# Editing a minibinder against RecX

The starting design was an 80-residue minibinder that laid two helices against the regulatory protein RecX from Bacteroidota.

Target sequence: MTNQKLFNEIFSKAANYCSKSEKCNFDIFQYLKKQDYDQEIIEAVVEKLNSENYINESRYSAAFVNDKFQFSGWGKIKIAYMLGQKQIPSSIINSSLNLIDQQEYEDQLHKILKAKIKNIKTDDKSILKEKLLRFASSRGFEIENIYKIFDILGI

Starting design: MKKKLDKKIERLIEDFLDFIEFVLEALLNVLELILKLKKNKKKKGKSKKLSKEDIDEIREQANNEFNFAAEQFEKILESQ

In silico complex, binder last:
């Protein structure tokens, strides 16, 4: 099999994989690496997938941020962490996170904490704040934003 | 002396229970992925069996979820 025929076969397989759901460079690299393809060929395939817009890491990052913030209730720390595990460049991650309106971000955190308060059975405000801090931190919200919402809630 | 020891033990139990809450959140996120992947298989009229790629995705997300949870819990304990 010629190198061009092999490349075309690998590219077609990877492009089909991209058609199933949004992919980033790391996803395709892992997909092809686990099939024991050579790194040079994988890099060439990924480059072509980008040039033909099958992959676009800014598009991937923006969609990921919107999905996890809007529907999973994640804070920016967790979203950035997960995108970092996908080796998305920090500049792209930061640009995507900056698309979240700060007031909307605070409103979501406020909503999440109000809902959590209903499930915490304590009369002690110190214990309540500690449990809320741990909960919001587990969702990846920043300590300064959490304390800002505490002030708004009067706790 | 006994009262202080009992109080210290209660704090350790509370910290452990709070850590379990971090773990449960991570497990729920992994479960949501599993359900999403199974729903996609049924939608295409195929077997409900998860592919090797699906299993790899679940494993990757589980690792990232648990590592994140552990790191965030550690930061909270260090701030006390």
């Amino acid at each position: 099999m010629t190198n061009q025929k092999l490349f075309n076969e690998i590219f077609s397989k990877a492009a089909n994989y991209c058609s199933k759901s949004e992919k980033c460079n790391f996803d395709i690299f892992q997909y092809l690496k686990k099939q024991d393809y050579d790194q040079e060929i994988i890099e060439a395939v990924v480059e072509k997938l980008n040039s033909e817009n099958y992959i676009n890491e800014s598009r991937y990052s923006a969609a990921f941020v919107n999905d996890k913030f809007q529907f999973s209730g994640w804070g920016k720390i967790k979203i950035a962490y997960m995108l970092g595990q996908k080796q998305i460049p920090s500049s792209i991650i930061n640009s995507s996170l900056n698309l979240i309106d700060q007031q909307e971000y605070e409103d979501q955190l406020h909503k999440i904490l109000k809902a959590k308060i209903k499930n915490i059975k304590t009369d002690d405000k110190s214990i309540l704040k500690e449990k809320l801090l741990r909960f919001a931190s587990s969702r990846g919200f920043e300590i300064e934003n959490i304390y800002k919402i505490f002030d708004i809630l009067g706790i | 002396m006994k009262k202080k020891l009992d109080k210290k033990i209660e704090r350790l139990i509370e910290d452990f229970l709070d850590f379990i809450e971090f773990v449960l959140e991570a497990l729920l996120n992994v479960l949501e992925l599993i359900l999403k992947l199974k729903k996609n298989k049924k939608k295409k009229g195929k077997s409900k069996k998860l592919s090797k790629e699906d299993i790899d995705e679940i494993r990757e997300q589980a690792n990232n979820e648990f590592n994140f949870a552990a790191e965030q819990f550690e930061k909270i304990l260090e701030s006390q």

The binder's first helix presented acidic side chains to a basic stretch of RecX, with D15, D18 and E25 forming salt bridges among target K131, R134 and R139. On its second helix, F68 nestled among target I77, K78, Y81 and G140, E65 paired with target K78, and E53 rested against target Y17 and Y31.

All structures and binding outcomes here were computed, not measured. Each mutant was built from and compared with the best design so far, called the parent sequence, and every edit refers to a binder residue.

## 1. N64E

With N64E, the binder ended up with weaker predicted binding. The asparagine on the second helix had leaned against target M82 and Q85, and glutamate did the same. Placing a charge beside methionine may have been costly, but the contacts offered no clear explanation. The edit was dropped.

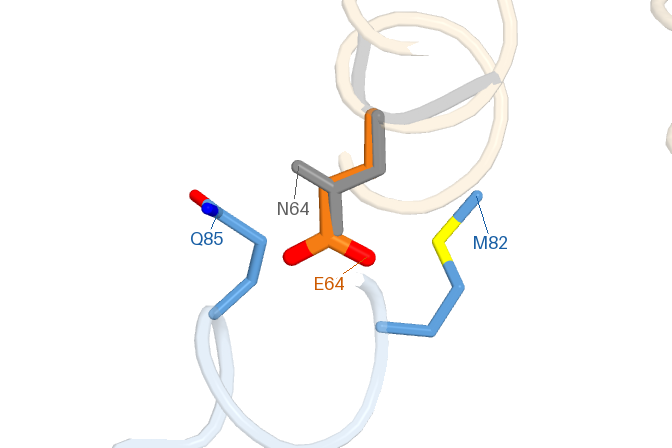
N64E beside target M82 and Q85, with the old side chain in gray, the new one in orange and target residues in blue. Dashes in these pictures mark polar contacts in a single prediction; a bond that most other predictions lack is treated as absent in the text.

## 2. E25S

When the binder carried E25S, its predicted affinity fell. Glutamate on the first helix had lain against target R139 and formed a salt bridge with it, whereas serine hardly reached it. Binder F22, F68 and I76 also lost contacts, although F68 gained target M82. Serine was probably too short for this spot, and the parent sequence stood.

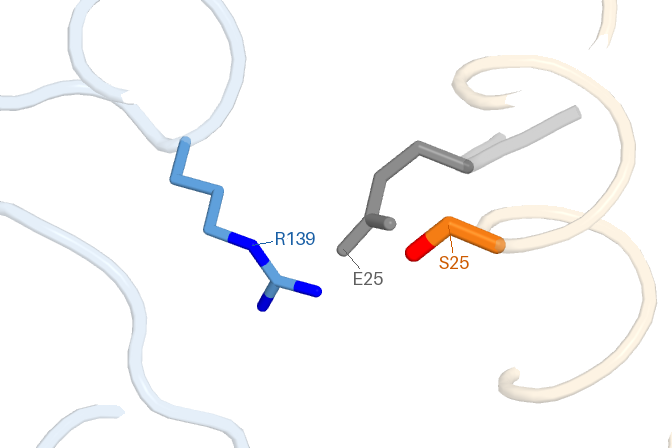
E25S shown with target R139.

## 3. E60D

With E60D, the binder was predicted to rank alongside the parent sequence. On the second helix, E60 had sat near the similarly negative target D27. The shorter aspartate avoided that neighbor and only grazed target K34. Any relief from repulsion apparently mattered little, and the edit was not kept.

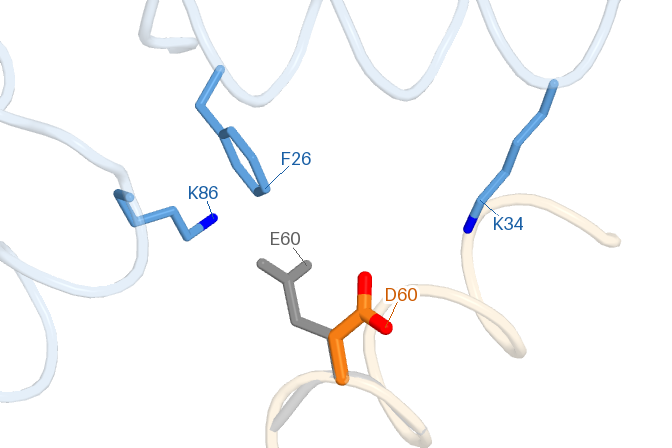
E60D with target F26, K34 and K86.

## 4. D15Q+E53Q

D15Q+E53Q left the binder about equally potent at binding in the prediction. On the first helix, Q15 gave up a salt bridge to target R134 but also removed a negative charge near target E130. On the second, Q53 stayed against target Y17 and Y31 and added a hydrogen bond to Y17. Gains and losses may have cancelled, and neither edit was retained.

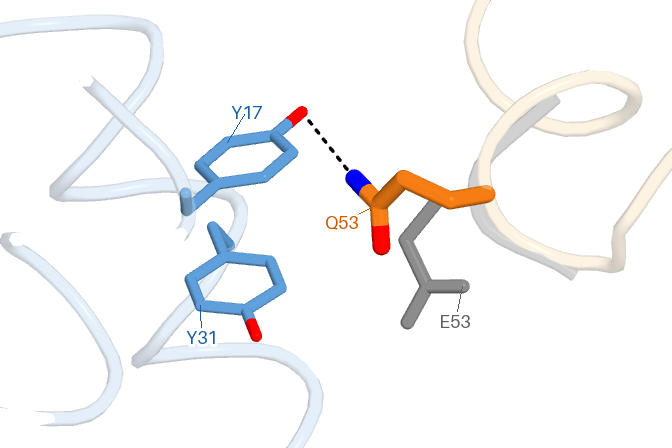
E53Q beside target Y17 and Y31.

## 5. E25Q+N29S

As for E25Q+N29S, modelled binding ended up about as good as before. Q25 lost the salt bridge but still lay along target R139 and also touched S138. One helical turn away, S29 kept little of the asparagine's contact with target W74. Glutamine's length may have compensated for the missing charge, though the second edit and shifts elsewhere blurred that reading. The parent sequence was unchanged.

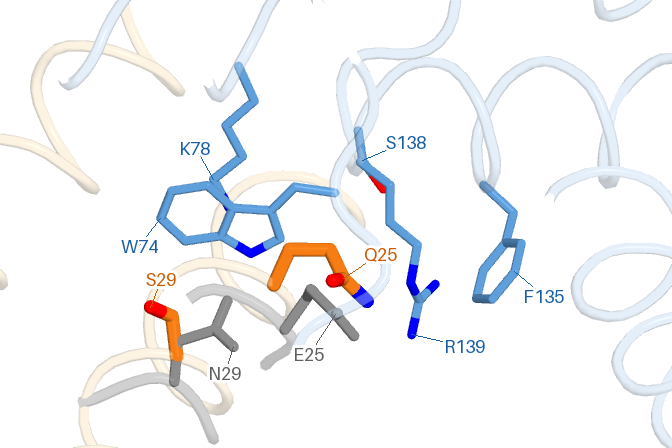
E25Q+N29S with target W74, K78, F135, S138 and R139.

## 6. N64H

Once the binder carried N64H, its computed affinity dropped. Histidine met target M82 and Q85, just as asparagine and glutamate had, so the contacts again left the loss unexplained. Both replacements were larger than asparagine, hinting that a compact side chain fitted best. N64 stayed.

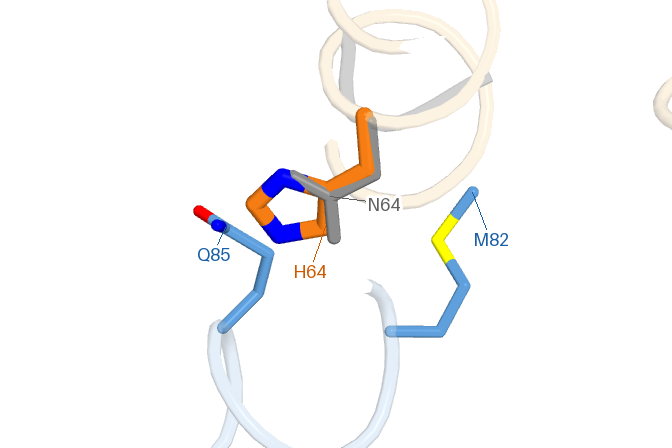
N64H beside target M82 and Q85.

## 7. F22L+N64W

With F22L+N64W, predicted binding ranked far below that of the parent sequence. On the first helix, L22 kept the phenylalanine's contact with target S138 but lost R134. W64 reached beyond target M82 and Q85 to F26 and K86. Meanwhile, binder F68 lost target I77 and G140, and binder Q72 lost its hydrogen bond to the backbone of target S137.

The bulky tryptophan may have nudged the second helix out of place, but neither edit could be blamed alone. Both were discarded.

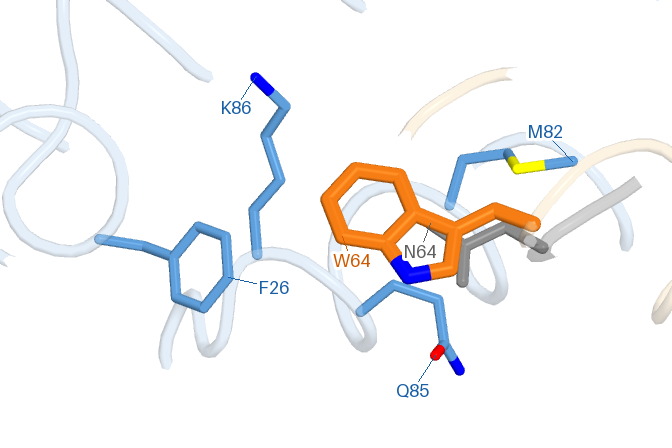
N64W with target F26, M82, Q85 and K86.

## 8. E25M+E65V

E25M+E65V rendered the binder far less potent in predicted binding. The mutant could not be placed reliably on RecX, so its new contacts were unknown. The two glutamates had formed salt bridges with target R139 and K78, respectively, and E65 had also rested on target W74 and M82. Removing a charged anchor from each helix was plausibly too much, and the pair was dropped.

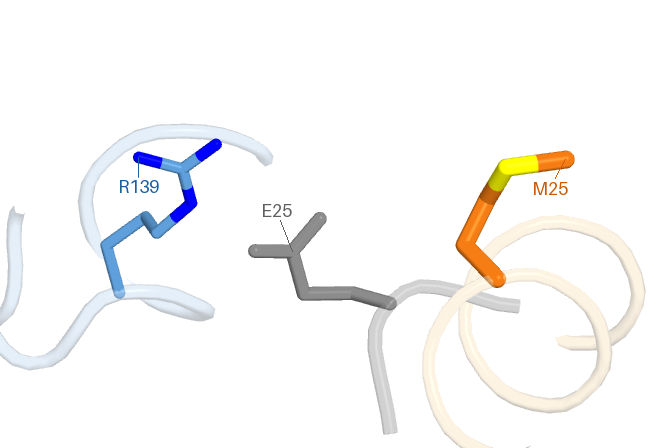
E25M near target R139, with the mutant laid onto the earlier design's pose.

## 9. E53K

As for E53K, the binder was predicted to bind worse. Lysine held on to target Y17 but lost Y31. The neutral glutamine in mutant 4 had kept both tyrosines, which suggested that lost packing or the new positive charge mattered more than the missing acid. The parent sequence kept E53.

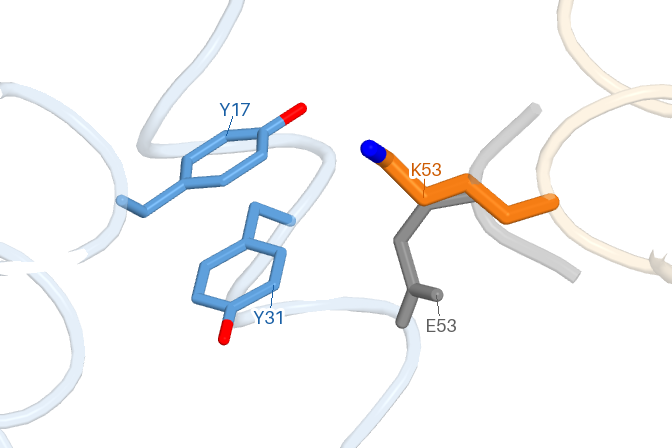
E53K with target Y17 and Y31.

## 10. D15F+Q80E

When the binder carried D15F+Q80E, its expected affinity held steady. F15 rested against target R134 in place of the old salt bridge. At the binder's tail, E80 formed its own bridge to that arginine, but traded a hydrogen bond with target E130 for a likely repulsion. These exchanges seemed to balance, and neither edit went forward.

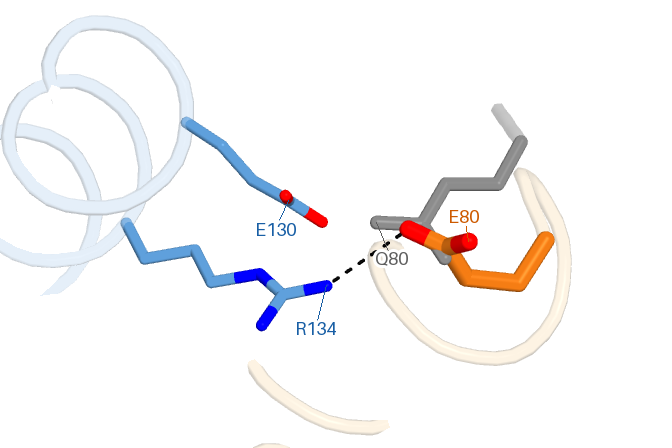
Q80E beside target E130 and R134.

## 11. E21D+E25L

With E21D+E25L, modelled binding stood about level with the parent sequence. E21 on the first helix had only brushed target K116, and aspartate found no lasting partner. L25 could not form a salt bridge but lay against target S138 and R139, as glutamine had. Packing again appeared able to stand in for charge here. The edits were not adopted.

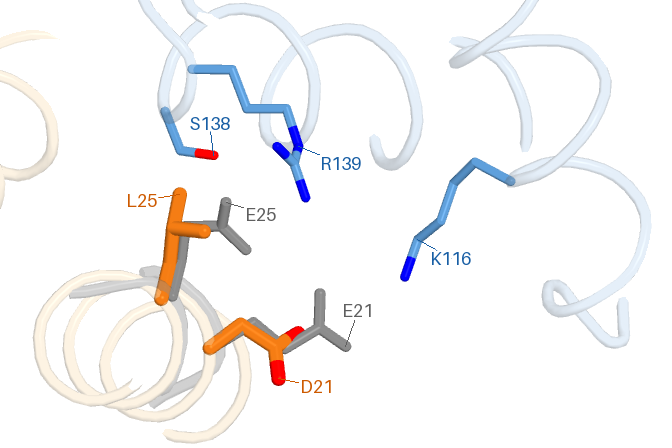
E21D+E25L with target K116, S138 and R139.

## 12. E25R

E25R made the binder less potent at binding, according to the prediction. Arginine still touched target R139, but set positive charge against positive charge where a salt bridge had been. Binder F22, F68 and I76 lost contacts too. Length apparently could not offset the repulsion, and E25 remained.

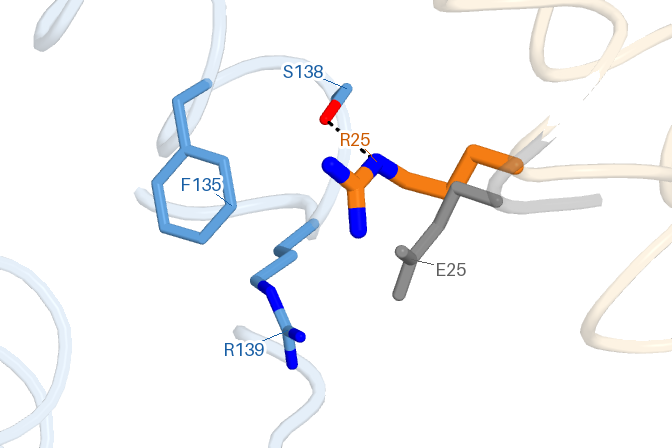
E25R with target F135, S138 and R139.

## 13. N29D

With N29D, the binder ended up with stronger predicted binding. Asparagine had simply rested on target W74. Aspartate kept that contact, added a hydrogen bond to the tryptophan, and formed salt bridges with target K78 and R139. It probably suited this basic patch because it supplied negative charge with almost no change in shape. This mutant became the parent sequence.

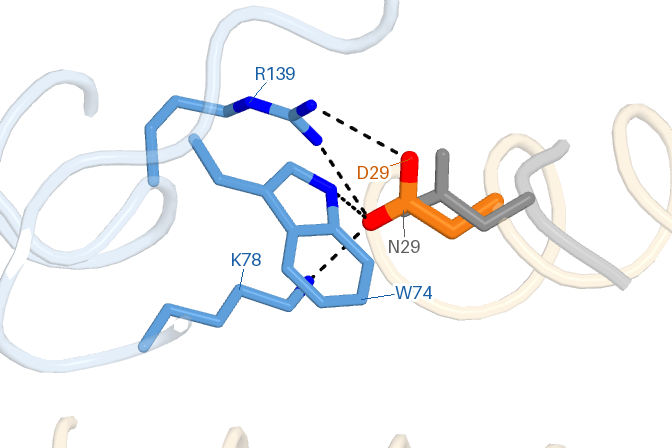
N29D with target W74, K78 and R139.

## 14. F68D

When the new parent sequence carried F68D, its computed affinity fell sharply, and no dependable bound arrangement emerged. The phenylalanine ring had occupied the site formed by target I77, K78, Y81 and G140. A small, charged aspartate would probably leave that space unfilled and be costly to shield from water, even with a lysine nearby. The edit was discarded.

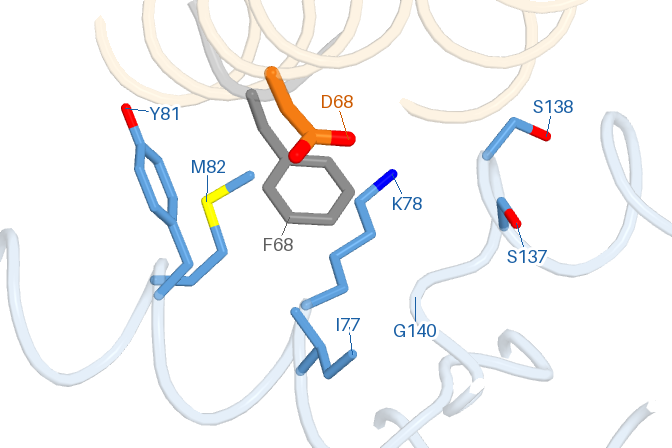
F68D laid onto the earlier design's pose, with target I77, K78, Y81, M82, S137, S138 and G140.

## 15. N67K+F68W

With N67K+F68W, the binder ranked above the parent sequence in predicted binding. N67 had scarcely met target Y81, whereas K67 formed a hydrogen bond with target Q85. W68 kept the phenylalanine's partners, extended to target M82 and S138, and hydrogen-bonded to the S138 backbone.

Tryptophan's larger ring system and NH group may have suited a greasy site with a polar edge, but neither edit was tested alone. Both joined N29D in the parent sequence.

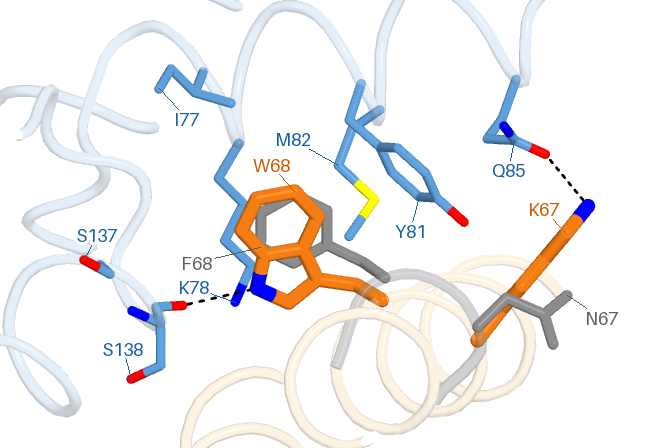
N67K+F68W with target I77, K78, Y81, M82, Q85, S137 and S138.

## 16. K36Q

K36Q left the binder's expected binding potency about the same. The lysine on the first helix had made only glancing contact with target D67, and glutamine had no consistent partner. The position seemed peripheral, and the edit was not kept.

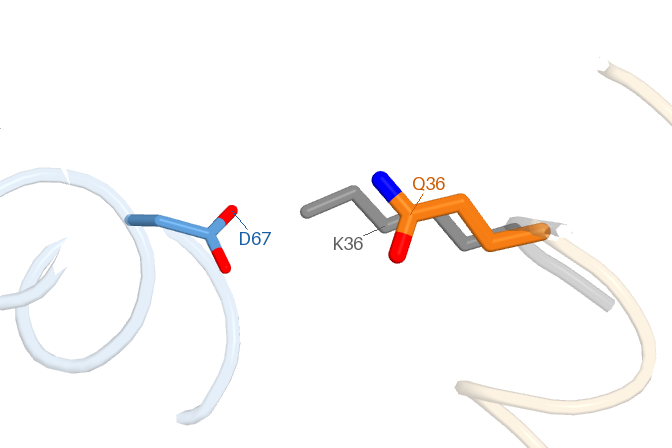
K36Q shown with target D67.

## What RecX wants from a binder

The best design overall was mutant 15, carrying N29D+N67K+F68W. It was predicted to bind far better than the starting design, and its interface was modelled with confidence.

Final sequence: MKKKLDKKIERLIEDFLDFIEFVLEALLDVLELILKLKKNKKKKGKSKKLSKEDIDEIREQANNEFKWAAEQFEKILESQ

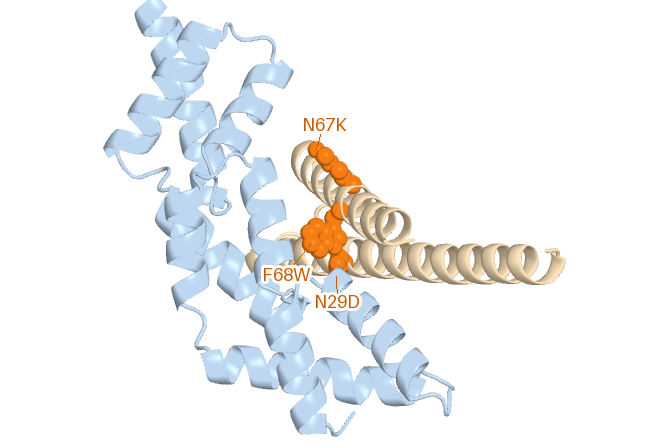
The whole final complex, with the target in pale blue, the binder in pale orange and the side chains changed by N29D+N67K+F68W as orange spheres.

The predictions favored an acidic face on the binder's first helix. In the final model, D15 and D18 paired with target R134, E25 with target R139, and D29 with target K78 while hydrogen-bonding to target W74. The earlier bridge from D29 to target R139 was no longer present. Binder position 25 tolerated glutamine or leucine within double mutants, but fared worse with a short serine or a positive arginine.

On the second helix, the predictions favored a large aromatic at position 68, with tryptophan doing best in the company of K67, which reached target Q85. They also favored keeping the compact N64, a side chain at 53 that met both target Y17 and Y31, and probably the acid at 65 facing target K78, although that position was never edited alone. The changes to avoid were a small charged residue at 68, extra bulk at 64, positive charge at 25 or 53, and replacing both E25 and E65 with nonpolar side chains.